Q: A proline sits in a loop of this target, an ABM domain-containing protein, just past the end of a helix, and a nanobody is modelled against it. Here are the sequences, each numbered sequentially rather than by an antibody scheme.

Target: MPYVKIMATLLAKPGKAEELETLLFAMAPDCRMEPGNLRWDVWRDQAKADRYILDELYIDNAAAAAHRATPHFKNYLSRIHDLAERTAFVLDPVLVANKNG

Starting nanobody: QLQLVESGGGLVQAGGSLRLSCTASGSTFKMGWFRQGPGKEREFVAVITVETGSTYYVDSVKGRFTISRDNAKNTLYLQMNSLKSEDTAVYYCAAIDESSYSLFDYWGKGTRVTVSS

Co-folded model of the target and the binder:
């Protein structure tokens, strides 16, 4: 089974970017400790400073589903709609470079 | 650089057991087992988060395989019970090092497991 990519866009609501960053920063260690998580990184759009991109990678679909059942994901989901417009994509690889060369 | 050395592979009859070992030369964030069967792509088997001991397994091995770790020896184990012919593969130890919190970038050379009928 190929790895599962999740990307999410988070456009902070007016005046909420600092609170959004605080939520994401606090959440990252918990996400990374999930045994099925391979990446959980936050990126910011260079052209639009209040747009953030989550770059997530999971061993398989079951690991991605387990992530969504965690207390830290539930806390994030309970708060995120007050902080940002969120769109998330669960993605299959089409062309992904071989990391082991 | 982090080095991983597997051992414990061999020939075993279906229904039998084997225990694989993997010794790491340095600190790791996660360690896991992958396998590659004849003519197949390498697939995930099991992973452990070193700090917490939390584990995750591919469905096909749940209840049969147990991943564990001896922190003092920096050694990862895979206890394989109720082996099936489908478990025949080269088993690779893999690790995510403590500094990157990233992908499995470190791999052993593998140990061969053959399950005969």

What surrounds that proline?

A: Target P35 is contacted by binder K30, V47, S54 and Y56. Nearby, binder F29 lies against target R32 and M33 in the helix, while binder L103 and F104 meet target L38 on a strand. Every structure and binding outcome here comes from computational prediction, not measurement. Each variant is built on and compared with the incumbent, the best design so far.

Q: Binder T49 rests on target M33 and hydrogen-bonds to its backbone. What does T49->S do?

A: It is predicted to be strongly deleterious. Serine keeps the hydrogen bond but loses the packing, and new contacts from binder F34 to target M1 and binder T52 to target M33 do not compensate. Threonine's methyl group probably matters more than its hydroxyl.

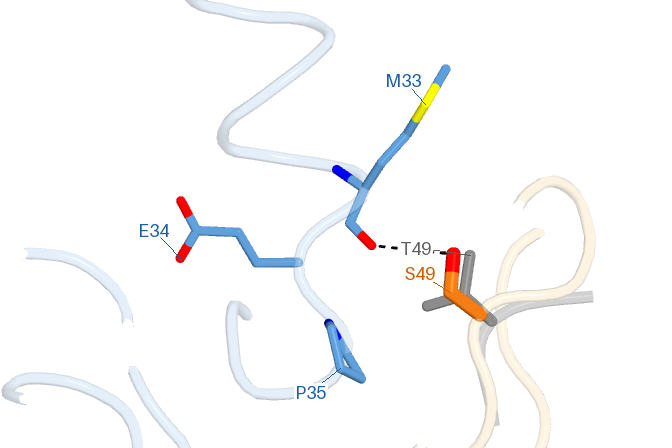
T49->S beside target M33, E34 and P35, with the old side chain gray, the new one orange and target residues blue. Only one of the repeated predictions is pictured each time, with dashes for its possible hydrogen bonds; only those that persist from model to model count as bonds in the text.

Q: Binder S54 lies against target P35. How does S54->G fare?

A: This mutation is predicted to be beneficial, and it enters the incumbent. Glycine only grazes P35. Elsewhere, binder S102 and L103 gain hydrogen bonds to the backbone of target L38, and L103 shifts its packing from L38 to target R39. Removing the side chain may let the nanobody settle better against that strand.

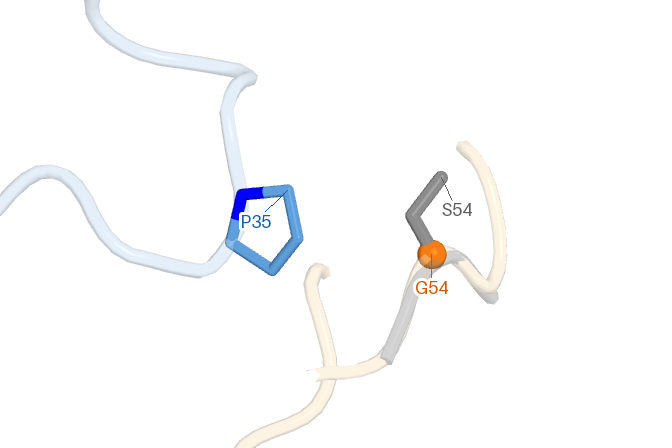
S54->G beside target P35.

Q: With G54 in place, what about E51->D, where the binder's glutamate contacts target M33?

A: Binding is predicted to weaken. Aspartate has the same charge but hardly reaches M33, which suggests that side-chain length supports this contact.

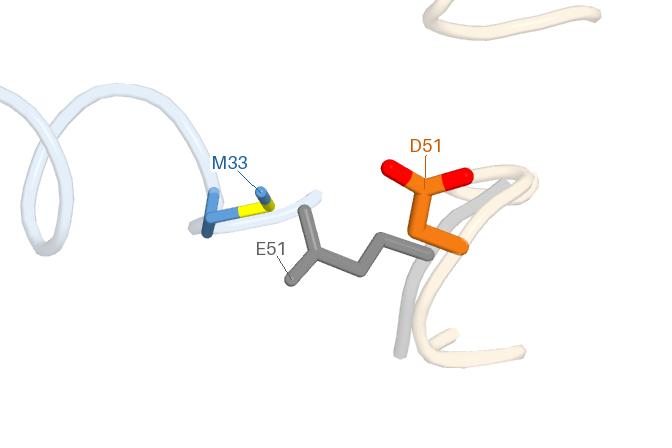
E51->D beside target M33.

Q: Binder F29 covers target R32 and M33. What happens with F29->W?

A: The prediction is much weaker binding. Tryptophan contacts target R32 and L38, leaving M33. Despite some added contacts elsewhere, binder K30 and V47 come off target P35, and binder T49 loses its hydrogen bond. The larger ring seems to displace its neighbors from the loop.

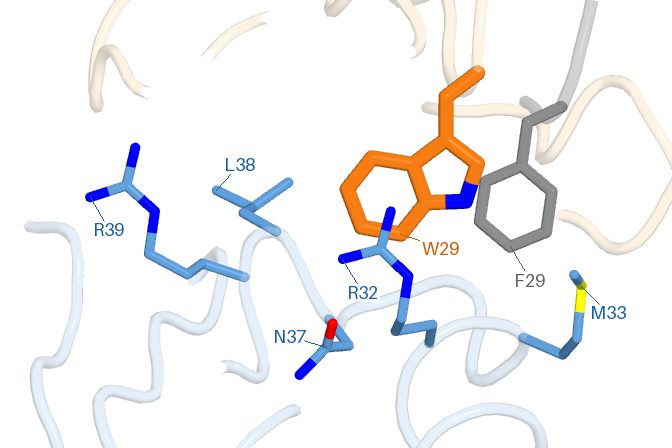
F29->W with target R32, M33 and L38 among the residues shown.

Q: And F29->H, putting a smaller ring against the same helix residues?

A: That is predicted to be strongly deleterious too. Histidine stays on target M33 but trades packing on target R32 for a hydrogen bond to its backbone. Binder K30 loses its bond to target N37, binder T49 its bond to M33, and binder V47 its contact with target P35. A polar ring apparently substitutes poorly for a nonpolar one.

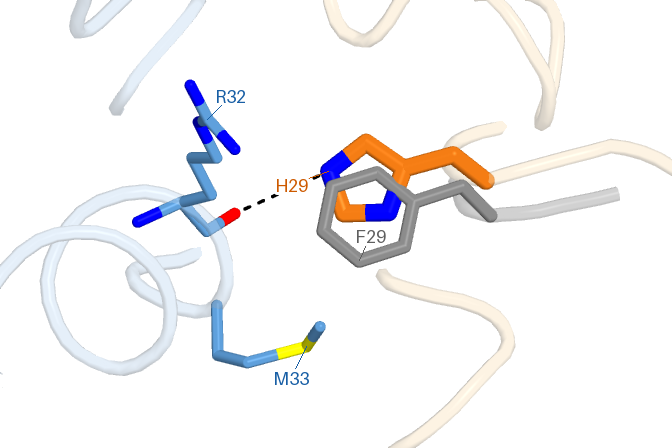
F29->H beside target R32 and M33.

Q: Binder K30 touches target P35 and hydrogen-bonds to the backbone of target R32, E34 and N37. What does K30->R do?

A: It is predicted to weaken binding greatly. Arginine keeps those contacts and even adds a bond to the backbone of target M33, but binder F29 loses R32 and binder T49 loses M33. Lysine's compact ammonium group probably suits the carbonyls at this helix end, whereas the broader guanidinium fits at its neighbors' expense.

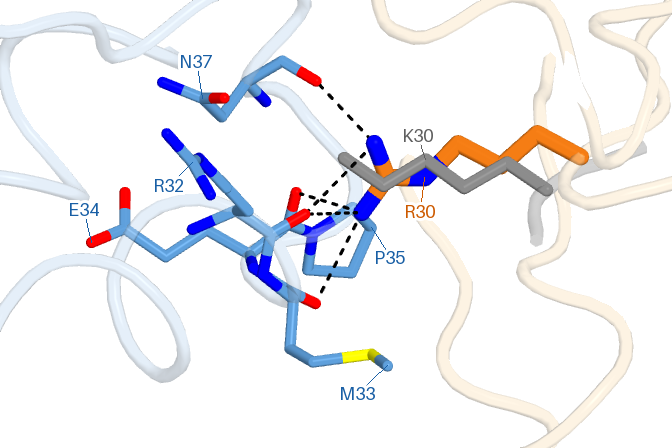
K30->R among target R32, M33, E34, P35 and N37.

Q: Returning to binder F29, on target R32 and M33, what about adding a hydroxyl with F29->Y?

A: A large loss of binding is predicted. Tyrosine lies on R32 and bonds to its backbone but gives up M33. Binder K30 stops packing on target P35, and binder S102 and L103 lose their bonds to target L38. Accommodating the hydroxyl may shift the wider interface.

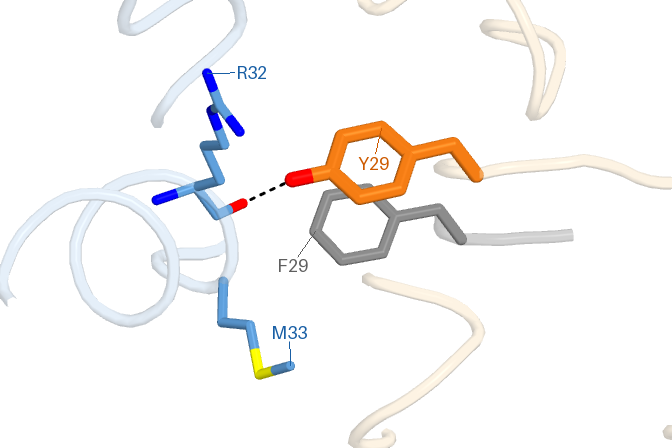
F29->Y beside target R32 and M33.

Q: What if F29->P replaces the aromatic ring on those residues?

A: Proline is predicted to be highly deleterious. It makes no lasting target contact, while binder S102 loses its bond to target L38 and binder L103 leaves target R39. It likely lacks the reach to cover the helix, and may also distort the binder's loop.

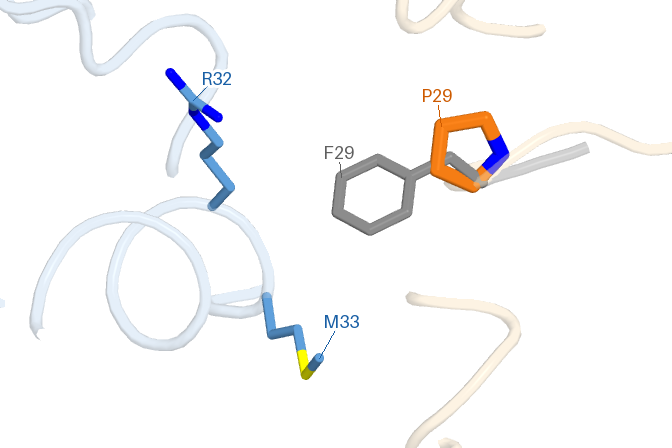
F29->P near target R32 and M33.

Q: Binder S102 hydrogen-bonds to the backbone of target L38. How does S102->E compare?

A: Binding is predicted to weaken sharply. Glutamate forms a salt bridge with target R39 but also sits near the negative charge of target D41. Binder L103 loses its hold on L38 and R39, and binder Y101 leaves target R32. Repulsion and these losses plausibly outweigh the salt bridge.

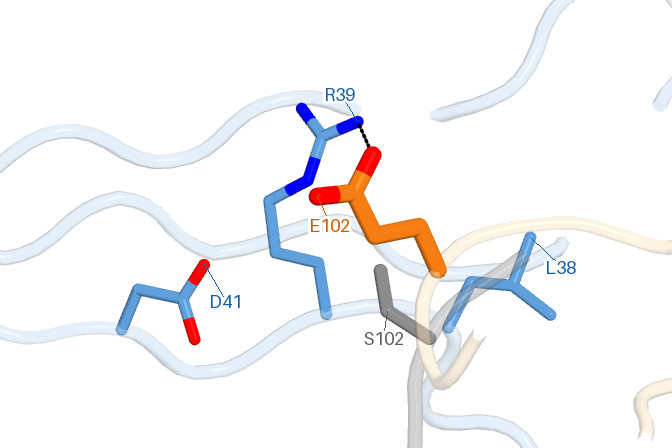
S102->E beside target L38, R39 and D41.

Q: Binder T55 only brushes target P35. What comes of T55->H?

A: It is predicted to be deleterious. Histidine touches P35 just as lightly, so the contacts do not explain the result.

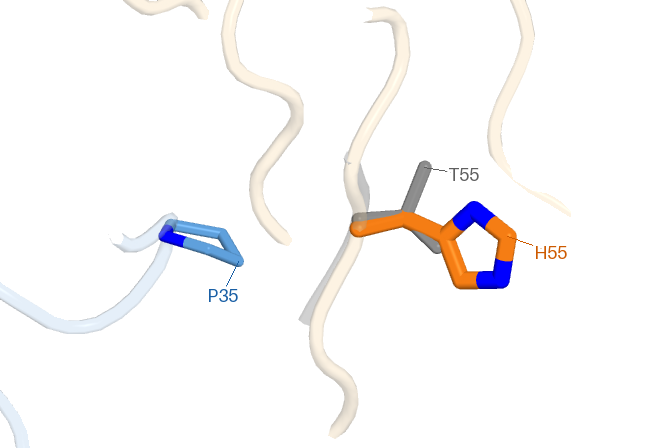
T55->H near target P35.

Q: Back at binder E51, which leans on target M33, what does E51->S give?

A: Weaker predicted binding. Serine, like aspartate, scarcely meets M33. Both a charged and an uncharged short residue fall behind, again pointing to reach.

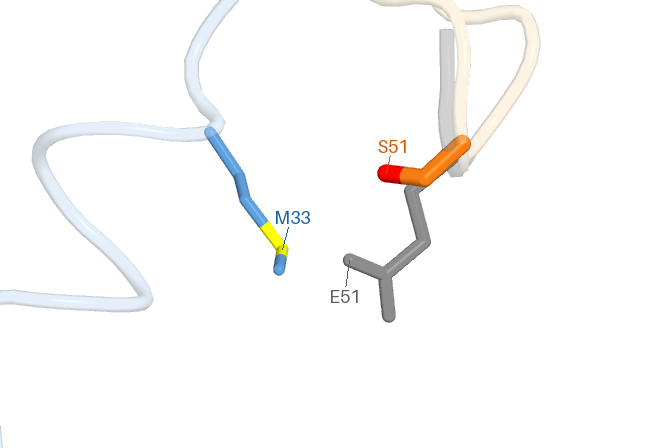
E51->S beside target M33.

Q: Binder S99 has no persistent contact with the target. What about S99->N?

A: The mutation is predicted to be neutral, and the incumbent keeps serine. Asparagine finds no stable partner either, although binder T52 picks up target M33. This side chain probably contributes little to the interface.

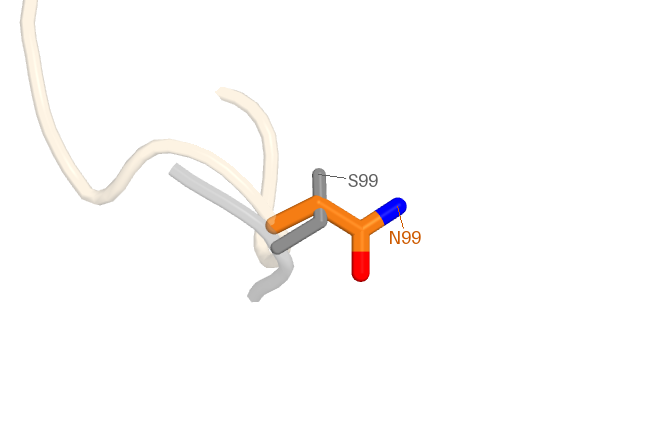
S99->N, with no target residue close enough to be drawn.

Q: Binder Y56 lies against target P35, I59, D60 and A63, hydrogen-bonding to D60 and the backbone of A63. What follows from Y56->N?

A: It is predicted to be severely deleterious. The variant cannot be placed reliably on the target, so its contacts are unknown. Asparagine presumably cannot replace a ring that spans two loops and a helix while also supplying a hydroxyl.

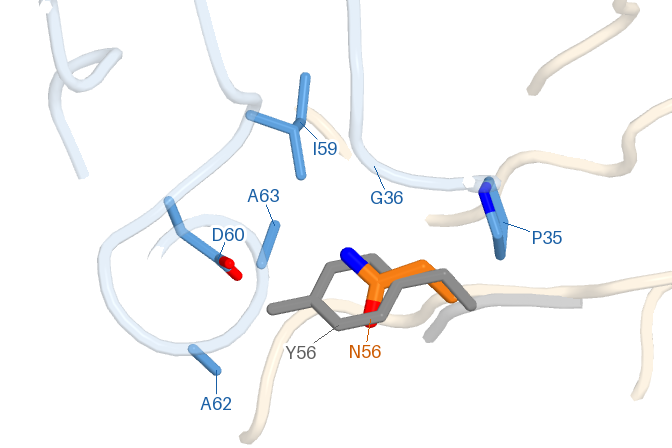
Y56->N with target P35, G36, I59, D60, A62 and A63.

Q: And F29->Q, a flexible amide in place of the binder's ring on target R32 and M33?

A: Glutamine is predicted to weaken binding greatly. It holds no consistent target contact, and binder S102 and L103 lose their bonds to target L38, with L103 also leaving target R39. Together, the variants here suggest that both the size and the nonpolar face of phenylalanine matter.

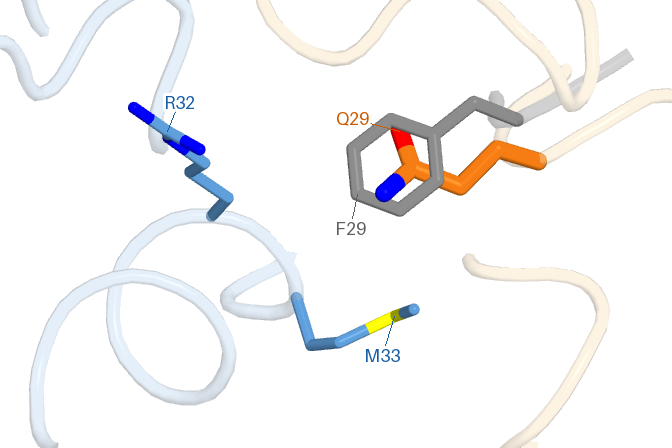
F29->Q near target R32 and M33.

Q: Binder L103 rests on target R39 and makes a backbone-to-backbone hydrogen bond with target L38. What does L103->E do?

A: It is predicted to strengthen binding, so E103 joins G54 in the incumbent. Glutamate preserves both contacts, adds a salt bridge with R39 and reaches target L57, although binder S102 loses its bond to L38. The gain likely comes from pairing with R39 while keeping the backbone-to-backbone bond, which glutamate at binder position 102 disrupts.

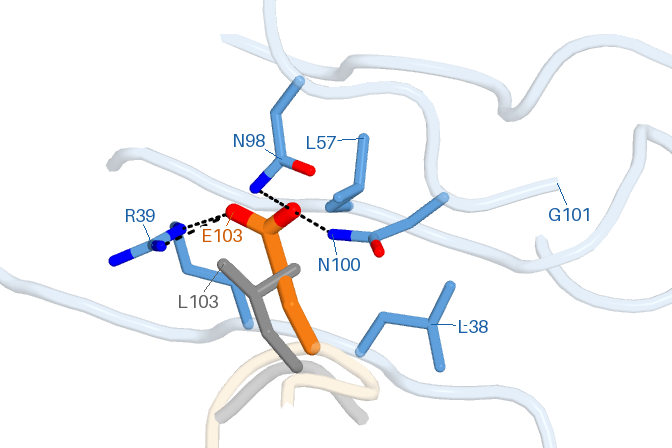
L103->E with target L38, R39 and L57 among the residues shown.

Q: On that incumbent, binder T49 still contacts target M33 and bonds to its backbone. What about T49->V?

A: Valine is predicted to be beneficial and is carried forward. It gives up the hydrogen bond but packs against both M33 and target P35. Serine keeps the bond and fares much worse, so nonpolar contact appears to be what this position rewards.

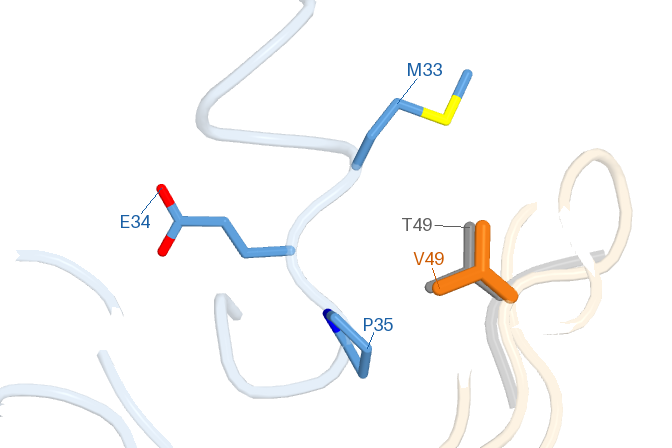
T49->V beside target M33, E34 and P35.

Q: Binder V47 sits against target P35. How does V47->Q turn out?

A: It is predicted to be strongly deleterious. Glutamine bonds to the backbone of target P35 and N37 and touches target I59, while binder E41 pairs with target K99 and binder F44 meets target Y3. However, binder K30 comes off P35, and binder E103 loses its bond to target L38 and its contact with target L57. The new polar contacts may pull the nanobody into a poorer position.

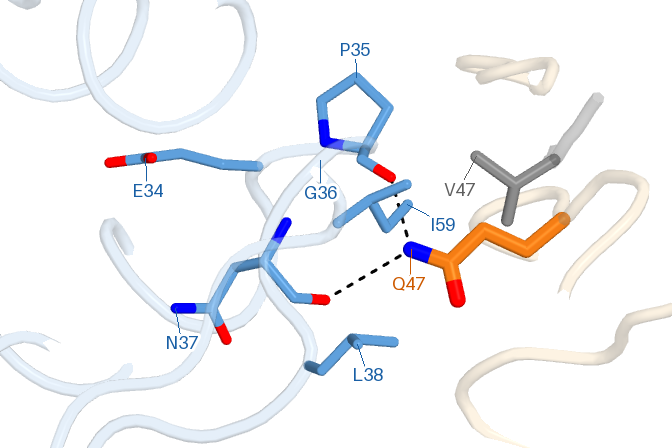
V47->Q with target P35, N37 and I59 among the residues shown.

Q: Binder S102 now lies against target R39. What is the effect of S102->G?

A: Binding is predicted to weaken. Glycine only skims target L38, and binder K30 loses its packing on target P35. Losing the R39 contact, perhaps along with added loop flexibility, could account for this.

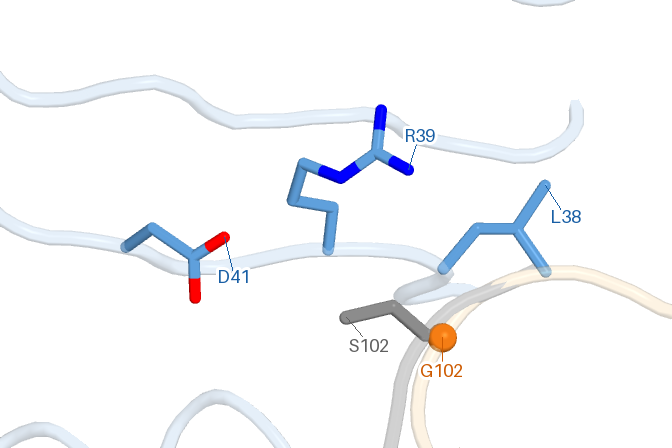
S102->G beside target L38, R39 and D41.

Q: Binder K30 still touches target P35 and bonds to the backbone of target R32, E34 and N37. What about K30->Y?

A: Tyrosine is predicted to be highly deleterious, and no dependable bound arrangement emerges. A bulky, uncharged ring probably cannot reproduce lysine's fit among the backbone carbonyls.

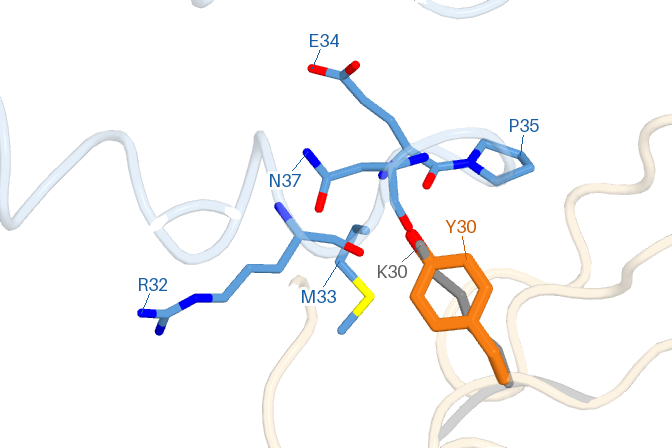
K30->Y laid onto the incumbent's pose, with target R32, M33, E34, P35 and N37.

Q: Which design ranks best overall?

A: The one carrying T49->V/S54->G/L103->E. It is predicted to bind much more strongly than the start, with a confidently modelled interface.

Its sequence is: QLQLVESGGGLVQAGGSLRLSCTASGSTFKMGWFRQGPGKEREFVAVIVVETGGTYYVDSVKGRFTISRDNAKNTLYLQMNSLKSEDTAVYYCAAIDESSYSEFDYWGKGTRVTVSS

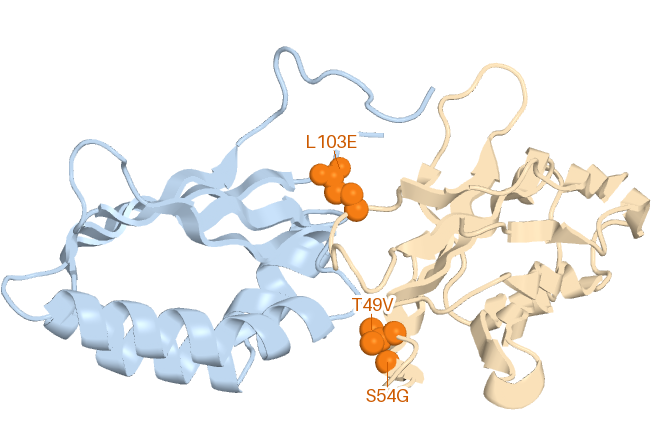
The whole final complex, with the target pale blue, the binder pale orange and side chains that differ from the start as orange spheres.

Q: What does this target want from a binder?

A: The predictions favor a close fit around target P35 and the preceding helix end. Binder F29 supplies a plain aromatic ring against target R32 and M33, binder K30 a compact positive group for the backbone carbonyls, and binder Y56 a hydrogen-bonding ring reaching from P35 to target D60 and A63. Around these, they favor valines at binder positions 47 and 49, a long side chain such as glutamate at 51, and glycine at 54.

Along the target's strand, they favor serine at binder position 102 and glutamate at 103, which keeps the backbone bond to target L38 and pairs with target R39. In the final model, binder E103 and D105 also form salt bridges with target K99, and binder F104 covers L38.

The predictions argue against replacing binder F29, K30 or Y56, shortening the side chains that reach target M33, or placing a negative charge beside target D41. They also disfavor gaining a hydrogen bond or salt bridge at the cost of the surrounding packing.